The target is ribosome-binding factor A from Candidatus Taylorbacteria, or possibly one domain of it. Its binding site combines a helical stretch rich in positive charge with neighboring strands that offer nonpolar side chains. The binder is a nanobody, numbered sequentially along its chain rather than by an antibody convention. All structures and binding effects here are computed, and none is an experimental measurement.

Target sequence: MNSKVEETKKKNDKIAAIVSVAASEFFKRESDRTSMITVTRTEIKDRSKKALIYITVFPEDKEETALSFTKRKRTELHNYLINETGLVMVPFVDIEIDIGEKNRQKIEAIKLDIK

Starting nanobody sequence: QVQLQESGGGLVQAGDSLRLSCAASGRTDNTQAMGWFRQAPGKEREFVAGITLRSGSTHYADFVKGRFTISRDNVKNTVYLQMNSLKPEDTAVYYCAASYYEDILEYAEQYAYWGQGTQVTVSS

This is the structural model for those sequences.
Amino acid sequence: MNSKVEETKKKNDKIAAIVSVAASEFFKRESDRTSMITVTRTEIKDRSKKALIYITVFPEDKEETALSFTKRKRTELHNYLINETGLVMVPFVDIEIDIGEKNRQKIEAIKLDIK
Amino acid sequence: QVQLQESGGGLVQAGDSLRLSCAASGRTDNTQAMGWFRQAPGKEREFVAGITLRSGSTHYADFVKGRFTISRDNVKNTVYLQMNSLKPEDTAVYYCAASYYEDILEYAEQYAYWGQGTQVTVSS
């Protein structure tokens, strides 16, 4: 039936969680504290060869700088995953702004500004 | 996992040309870009040129634009740096590097693998 699909999804969900936690720890360690980088989710792609890490950045005017910083650190993050996790095959990481969460946060801020 | 071997360095006179080669071996299937950096004595390592392996897009530091050309041979897993109109200021150890990523090619920290370097010396 579809138990192999369910097993693959469970494996990918576990890998995504491991990568999200490790990336959060890595960015916290490497940050210069001028912005807050939050890992919101990780998507596993290309048959577990690739991990796309989504972030939000506060304050928003630091977003471009923080994204550039995290992208420059992708190779170091990959090595961090090799050294600090039990993953058999470490995916190659990339980072994107979580546009969905960014938009949700903007809508939430507008609602809270109503008296 | 990836080994890089530079060749083609040497001693030349100002105005001469040199072609550097960098052969990649090992597990090269995940490599997406290669680049050249150089380091003169007492100076920081600086970006020279980079190339994306799939699309062939090229990137050059401002100081070498027009004199140097980076190219690739994907069958041989080799990248070349053709250096024309060499100046004494080009004297340096030239390093080949390989990256898992196609962007941000001018930053050395992007590159996961490095060669041992080849000396280029340009006399007056």
């Amino acid at each position: 039936m579809n138990s192999k699909v369910e097993e693959t999804k469970k494996k990918n969900d576990k890998i995504a969680a491991i990568v999200s936690v490790a990336a959060s720890e890595f960015f916290k360690r490497e940050s210069d504290r001028t912005s807050m980088i939050t890992v919101t989710r990780t998507e596993i792609k290309d048959r577990s060869k690739k991990a796309l890490i989504y972030i939000t950045v506060f304050p928003e005017d630091k977003e471009e700088t923080a994204l550039s910083f995290t992208k420059r650190k992708r190779t170091e993050l990959h090595n961090y995953l090799i050294n600090e996790t039990g993953l058999v095959m470490v995916p190659f990481v990339d980072i994107e702004i979580d546009i969905g969460e960014k938009n949700r946060q903007k809508i939430e801020a507008i609602k809270l500004d109503i008296k | 996992q990836v080994q890089l071997q530079e060749s083609g360095g040497g001693l030349v006179q100002a105005g001469d040309s040199l072609r550097l080669s960098c052969a990649a071996s090992g597990r090269t299937d995940n490599t997406q870009a290669m680049g050249w950096f150089r380091q003169a004595p007492g100076k920081e390592r600086e970006f020279v040129a980079g190339i994306t392996l799939r699309s062939g897009s090229t990137h050059y530091a401002d100081f070498v634009k027009g004199r140097f050309t980076i190219s690739r041979d994907n069958v041989k897993n080799t990248v070349y740096l053709q250096m024309n109109s060499l100046k004494p200021e080009d004297t340096a150890v030239y390093y080949c590097a390989a990256s898992y990523y196609e962007d941000i090619l001018e930053y050395a920290e992007q590159y996961a693998y490095w060669g041992q370097g080849t000396q280029v010396t340009v006399s007056s």

The starting nanobody reaches the target's helical K71, R72, R74 and T75 and its strand residues F92 and V93, mostly through the CDR3 loop. Binder N30 lies in CDR1, and every other position changed below lies in CDR3. Each trial is compared with the working design, the best so far, which is initially the starting nanobody.

Trial 1 swaps Y to F at position 101. Binder Y101 packs against target R74 and V93 and hydrogen-bonds to the V93 backbone. With this swap, predicted binding weakens sharply, and no reliable complex emerges. Phenylalanine keeps the ring but lacks the hydroxyl, suggesting that the hydrogen bond matters in the starting loop.

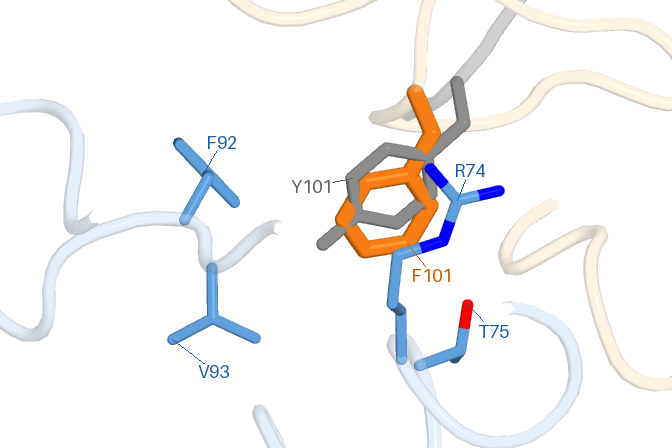
Y to F at position 101 is shown with target R74, T75, F92 and V93, with the old side chain gray, the new one orange and target residues blue. Throughout, dashed lines are the polar contacts of just the one model drawn; the text goes by what most predictions agree on, which may be fewer bonds.

Trial 2 swaps N to D at position 30, Y to I at 100 and Q to L at 110. Binder N30 and Y100 rest on target F92, while Q110 hydrogen-bonds to target R74 and, through its backbone, to T75. This form is predicted to grip the target less tightly. D30 trades F92 for a salt bridge with target K49, I100 still meets F92, and L110 keeps only the backbone bond. The new charge pair may not repay the lost contacts, but no single swap can be blamed.

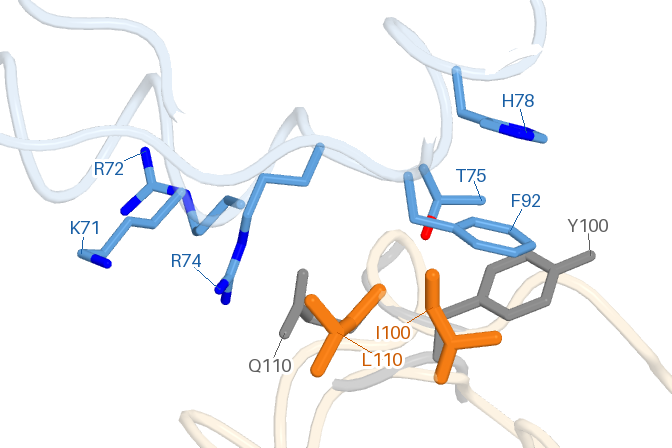
Q to L at position 110 and Y to I at 100 are shown with target K71, R72, R74, T75, H78 and F92.

Trial 3 swaps Y to I at position 101, replacing the ring that lies against target R74 and V93 and bonds to the V93 backbone. The swap likely disfavors complex formation strongly, as the model finds no dependable pose. Isoleucine offers neither a flat face for the arginine nor a side-chain hydrogen bond donor, and either loss could contribute.

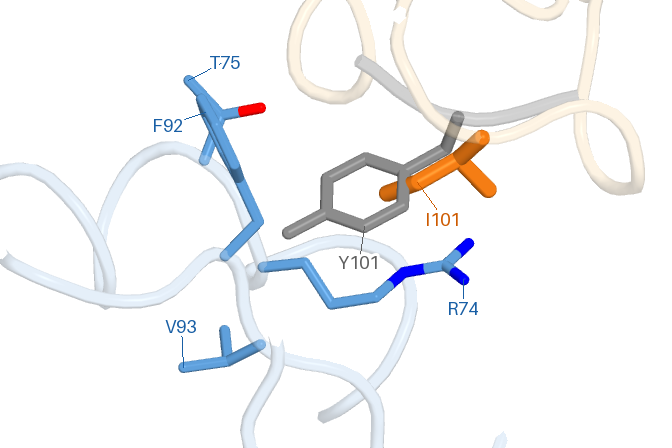
Y to I at position 101 is shown with target R74, T75, F92 and V93.

Trial 4 swaps Q to E at position 110, where the glutamine hydrogen-bonds to target R74 and T75. The prediction is that binding weakens. E110 keeps the backbone bond to T75, forms a salt bridge with R74, packs against target R72 and bonds to its backbone. These apparently favorable contacts do not explain the result, although partly burying a charge may cost more than they return.

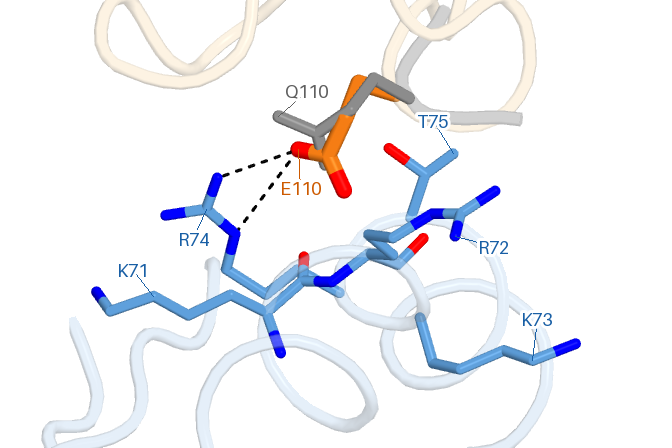
Q to E at position 110 is shown with target K71, R72, K73, R74 and T75.

Trial 5 swaps I to V at position 104, where the isoleucine packs against target K71 and R72. With valine, predicted binding holds about steady, and the working design keeps isoleucine. The shorter side chain retains R72 but loses K71, so that contact probably contributes little.

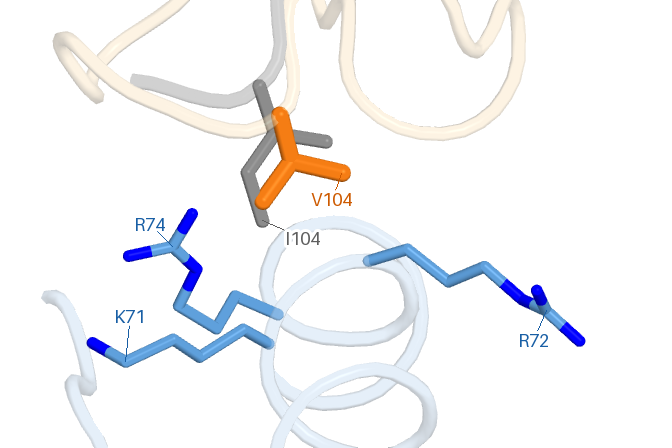
I to V at position 104 is shown with target K71, R72 and R74.

Trial 6 swaps Y to P at position 107, whose ring rests on target R72. The proline form is predicted to grip far less tightly and cannot be placed with confidence. Proline removes the aromatic surface and restricts the backbone, so lost packing, a distorted loop or both may be responsible.

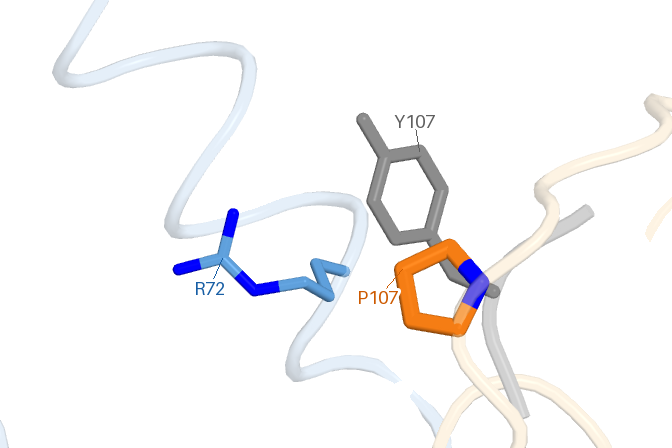
Y to P at position 107 is shown with target R72.

Trial 7 swaps Y to R at position 101, Y to T at 107 and E to R at 109. Binder Y101 engages target R74 and V93. Y107 and E109 pack against target R72, with E109 also close to the like-charged target E76. The combination likely disfavors complex formation heavily, leaving no credible pose. Removing aromatic rings while bringing arginines to a positive surface plausibly outweighs any relief of repulsion from E76.

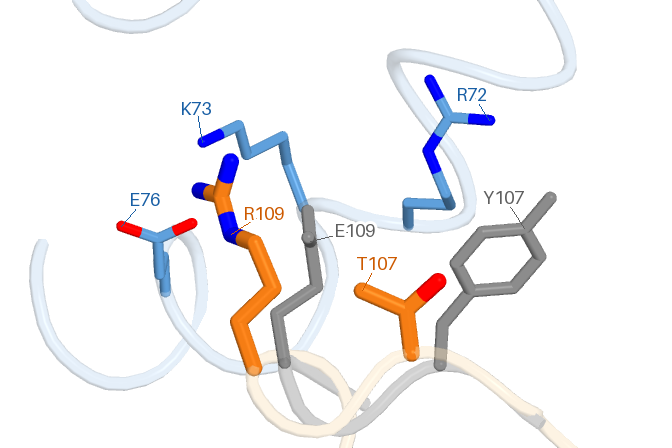
E to R at position 109 and Y to T at 107 are overlaid on the earlier design's pose, with target R72, K73 and E76.

Trial 8 swaps Y to I at position 100, D to W at 103 and A to Y at 112. Binder Y100 contacts target F92, D103 forms a salt bridge with target R74, and A112 only grazes target T75. Binding is expected to weaken greatly, and the modelled placement is unreliable. I100 is compatible with a pose in trial 2, which directs suspicion toward the lost salt bridge or the added bulk without separating them.

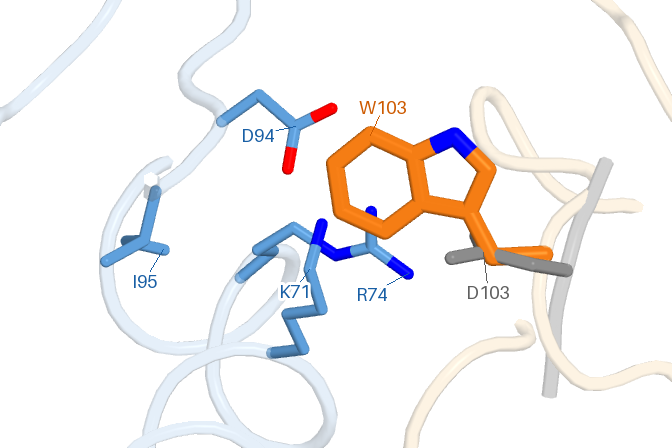
D to W at position 103 is overlaid on the earlier design's pose, with target K71, R74, D94 and I95.

Trial 9 swaps Y to W at position 101, the tyrosine that meets target R74 and V93. With tryptophan, computed binding is essentially unchanged, and tyrosine stays. W101 packs against target R74 and T75 and preserves the hydrogen bond to the V93 backbone. Like tyrosine, it combines an aromatic face with a donor, which may explain why it is tolerated in this loop.

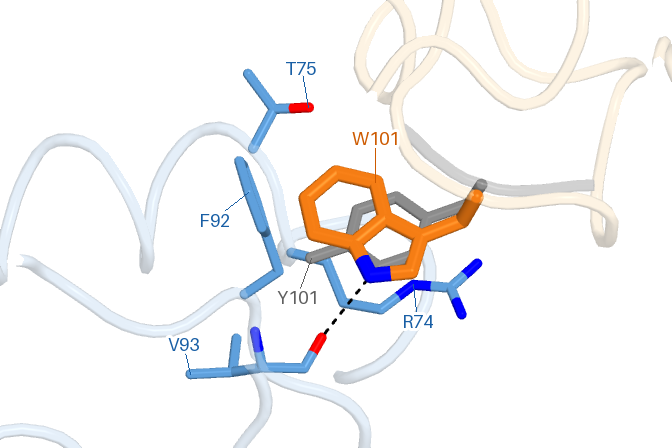
Y to W at position 101 is shown with target R74, T75, F92 and V93.

Trial 10 swaps Y to K at position 100, D to H at 103 and I to V at 104. The original residues respectively touch target F92, pair with R74 and pack against K71 and R72. This form is predicted to hold the target far less tightly, with no trustworthy pose. Since V104 alone makes little difference, the likelier causes are a lysine facing nonpolar F92 and the missing acid beside R74.

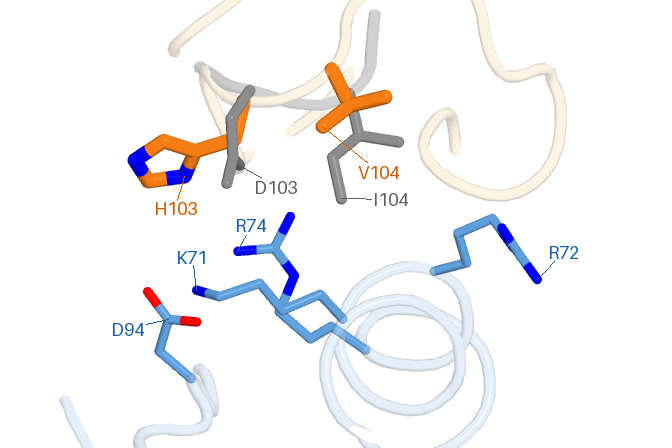
D to H at position 103 and I to V at 104 are overlaid on the earlier design's pose, with target K71, R72, R74 and D94.

Trial 11 swaps N to Q at position 30, Y to D at 100 and D to N at 103. Binder N30 and Y100 lie against target F92, and D103 pairs with target R74. These swaps likely impair complex formation severely, and no clear binding arrangement appears. Aspartate is a poor partner for a phenyl ring, and asparagine keeps the shape of D103 without its charge. Either could contribute.

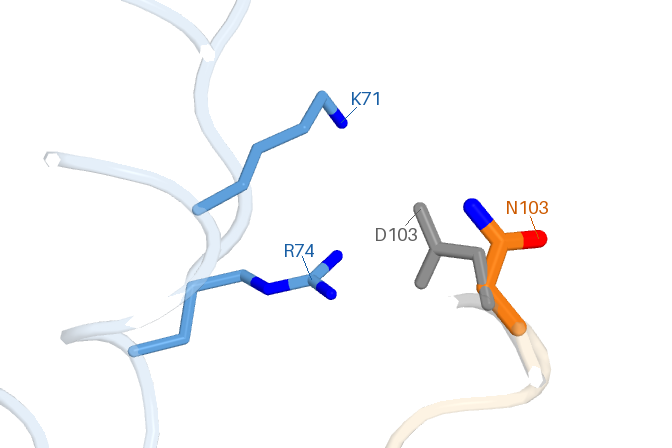
D to N at position 103 is overlaid on the earlier design's pose, with target K71 and R74.

Trial 12 swaps N to S at position 30, Y to F at 101 and D to P at 103. The outgoing residues respectively contact target F92, engage R74 and V93, and form the salt bridge to R74. The expectation is much weaker binding, again without a reliable pose. F101 alone has this effect in the starting loop, so the trial says little about the other swaps.

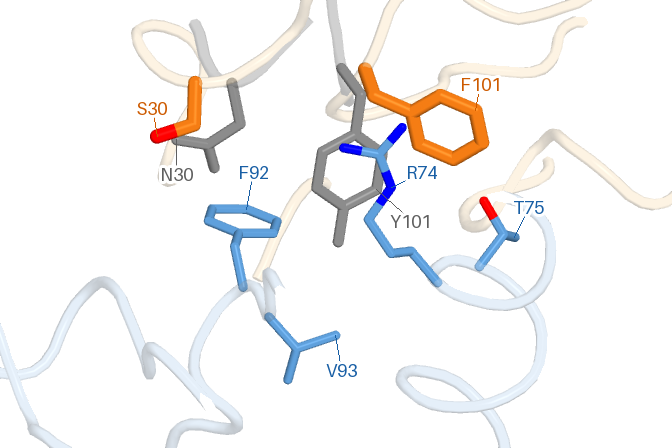
Y to F at position 101 and N to S at 30 are shown with target R74, T75, F92 and V93.

Trial 13 swaps Y to W at position 100, Y to F at 101 and E to P at 109. Binder Y100 touches target F92, Y101 engages R74 and V93, and E109 rests on R72 near E76. With these swaps, predicted binding improves, and the variant becomes the working design.

W100 spans target T75, H78 and F92. F101 packs against R74 and T75 without the V93 bond, P109 only brushes T75, and the unchanged binder E106 gains a salt bridge to target R72. Broader packing and removal of the acid near E76 may both help, though neither is isolated here. The tolerance of F101, so costly alone, shows that a swap's effect can depend on its neighbors.

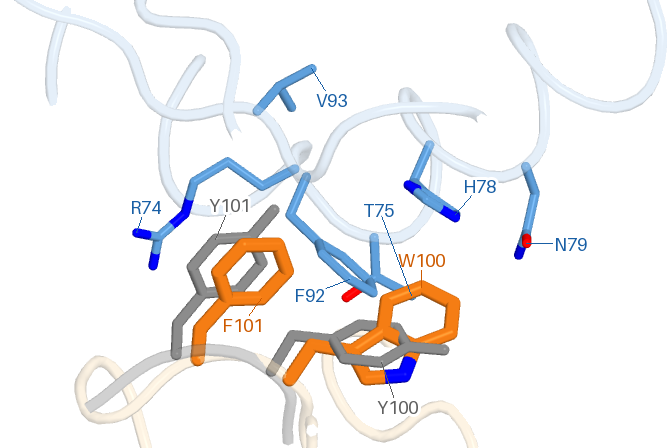
Y to F at position 101 and Y to W at 100 are shown with target R74, T75, H78, N79, F92 and V93.

Trial 14 swaps Q to L at position 110, where the glutamine hydrogen-bonds to target R74 and, by its backbone, to T75. The leucine form is predicted to grip far more tightly and becomes the working design, retaining the swaps from trial 13. L110 keeps the backbone bond and packs against target R72 and R74. Arginines have hydrocarbon stems beneath their charged tips, and leucine probably covers these without the cost of burying a polar group. It lacks this packing in trial 2, so the benefit may depend on the surrounding residues.

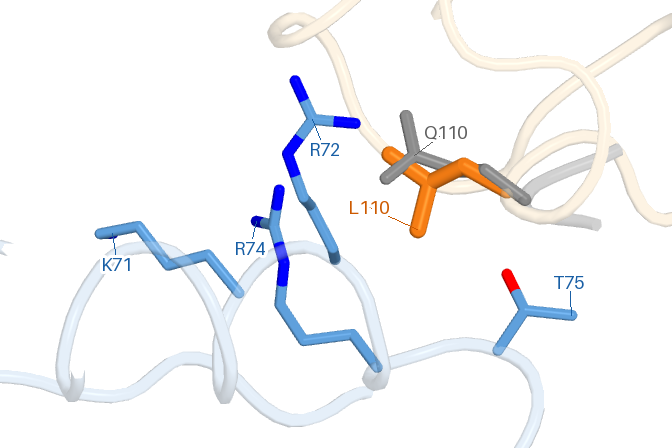
Q to L at position 110 is shown with target K71, R72, R74 and T75.

Trial 15 swaps W to F at position 100, where the tryptophan covers target T75, H78 and F92. The swap likely disfavors complex formation strongly and is not kept. F100 reaches only F92, suggesting that an aromatic ring is not enough and that tryptophan's reach to the helix matters.

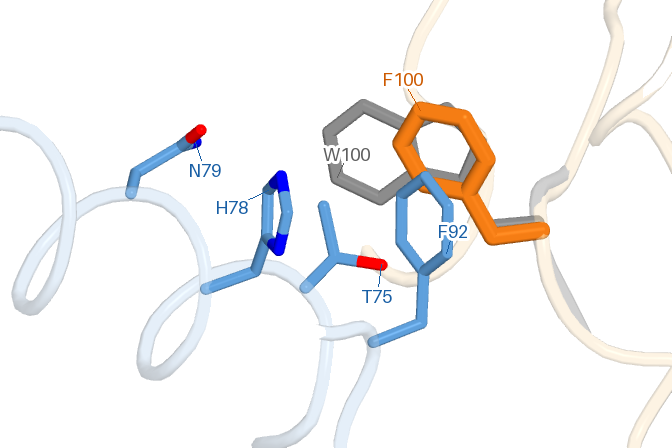
W to F at position 100 is shown with target T75, H78, N79 and F92.

Trial 16 swaps W to L at position 100, replacing the same link between target T75, H78 and F92. The prediction is a large loss of binding, so tryptophan stays. L100 contacts only F92, while binder N30 loses F92 and F101 loses T75. The large ring may therefore help position its neighbors as well as supply its own packing.

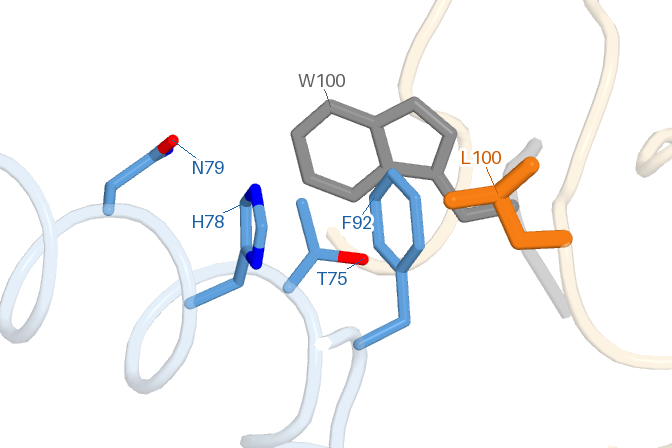
W to L at position 100 is shown with target T75, H78, N79 and F92.

Trial 17 swaps D to E at position 103, Y to F at 107 and L to I at 110. Binder D103 pairs with target R74, Y107 rests on R72, and L110 packs against both arginines and bonds to T75 through its backbone. With these swaps, predicted binding falls steeply, and no dependable pose remains. Each swap is chemically conservative, so the interface appears sensitive to side-chain length, branching or a missing hydroxyl, though the trial cannot say which.

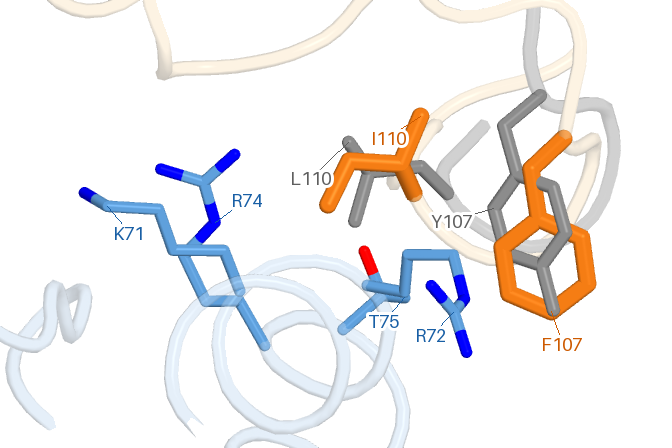
L to I at position 110 and Y to F at 107 are shown with target K71, R72, R74 and T75.

Trial 18 swaps D to G at position 103, removing the side chain that forms the salt bridge with target R74. The glycine form is predicted to grip far less tightly, and its placement is uncertain. This swap isolates position 103 and supports an anchoring role for the aspartate, although glycine may also loosen the loop.

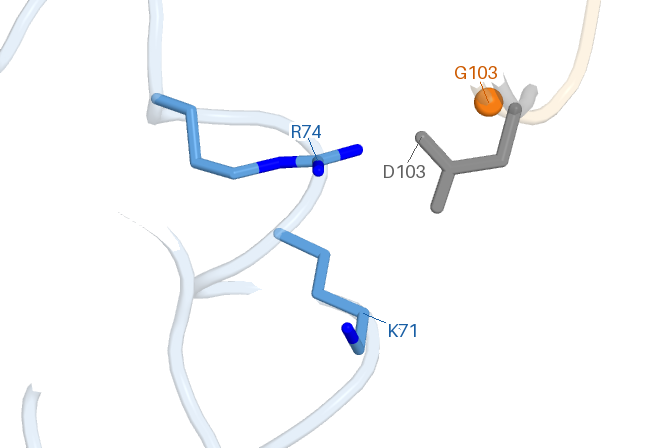
D to G at position 103 is overlaid on the earlier design's pose, with target K71 and R74.

The best design overall is the one from trial 14, carrying Y to W at position 100, Y to F at 101, E to P at 109 and Q to L at 110. Its interface is modelled with confidence, and it is predicted to bind far better than the starting nanobody.

Final nanobody sequence: QVQLQESGGGLVQAGDSLRLSCAASGRTDNTQAMGWFRQAPGKEREFVAGITLRSGSTHYADFVKGRFTISRDNVKNTVYLQMNSLKPEDTAVYYCAASWFEDILEYAPLYAYWGQGTQVTVSS

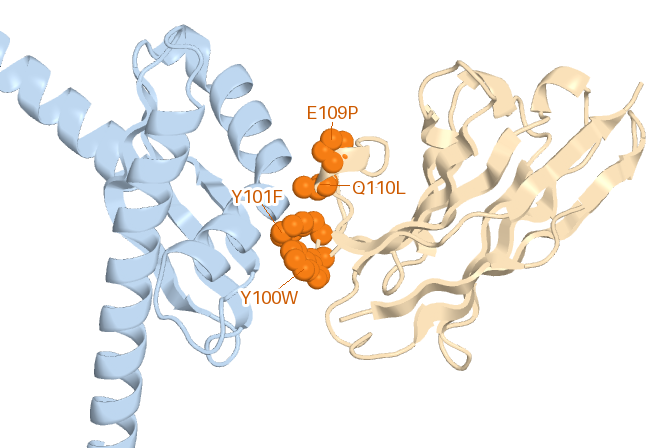
The whole final complex is shown with the target pale blue, the binder pale orange and the side chains that differ from the start as orange spheres.

The predictions favor a binder that meets target R72 and R74 with both nonpolar packing and well-placed acids, while covering T75, H78 and F92. Binder positions 100, 103 and 110 have the clearest support: tryptophan at 100 to span helix and strand, aspartate at 103 to pair with R74, and leucine at 110 to lie against the arginines. Position 101 favors an aromatic ring, with a hydrogen bond donor in the starting loop, though phenylalanine serves alongside W100 and P109. Binder Y107 and E106 engage R72, N30 rests on F92, and position 104 accepts isoleucine or, in the starting loop, valine.

The predictions argue against shrinking W100, replacing D103, or placing isoleucine at 101, proline at 107 or glutamate at 110. Variants that add positive charge also fare poorly, though always with other swaps present. An extra salt bridge does not guarantee stronger predicted binding to this positive site, where shape and neighboring residues appear to matter alongside charge.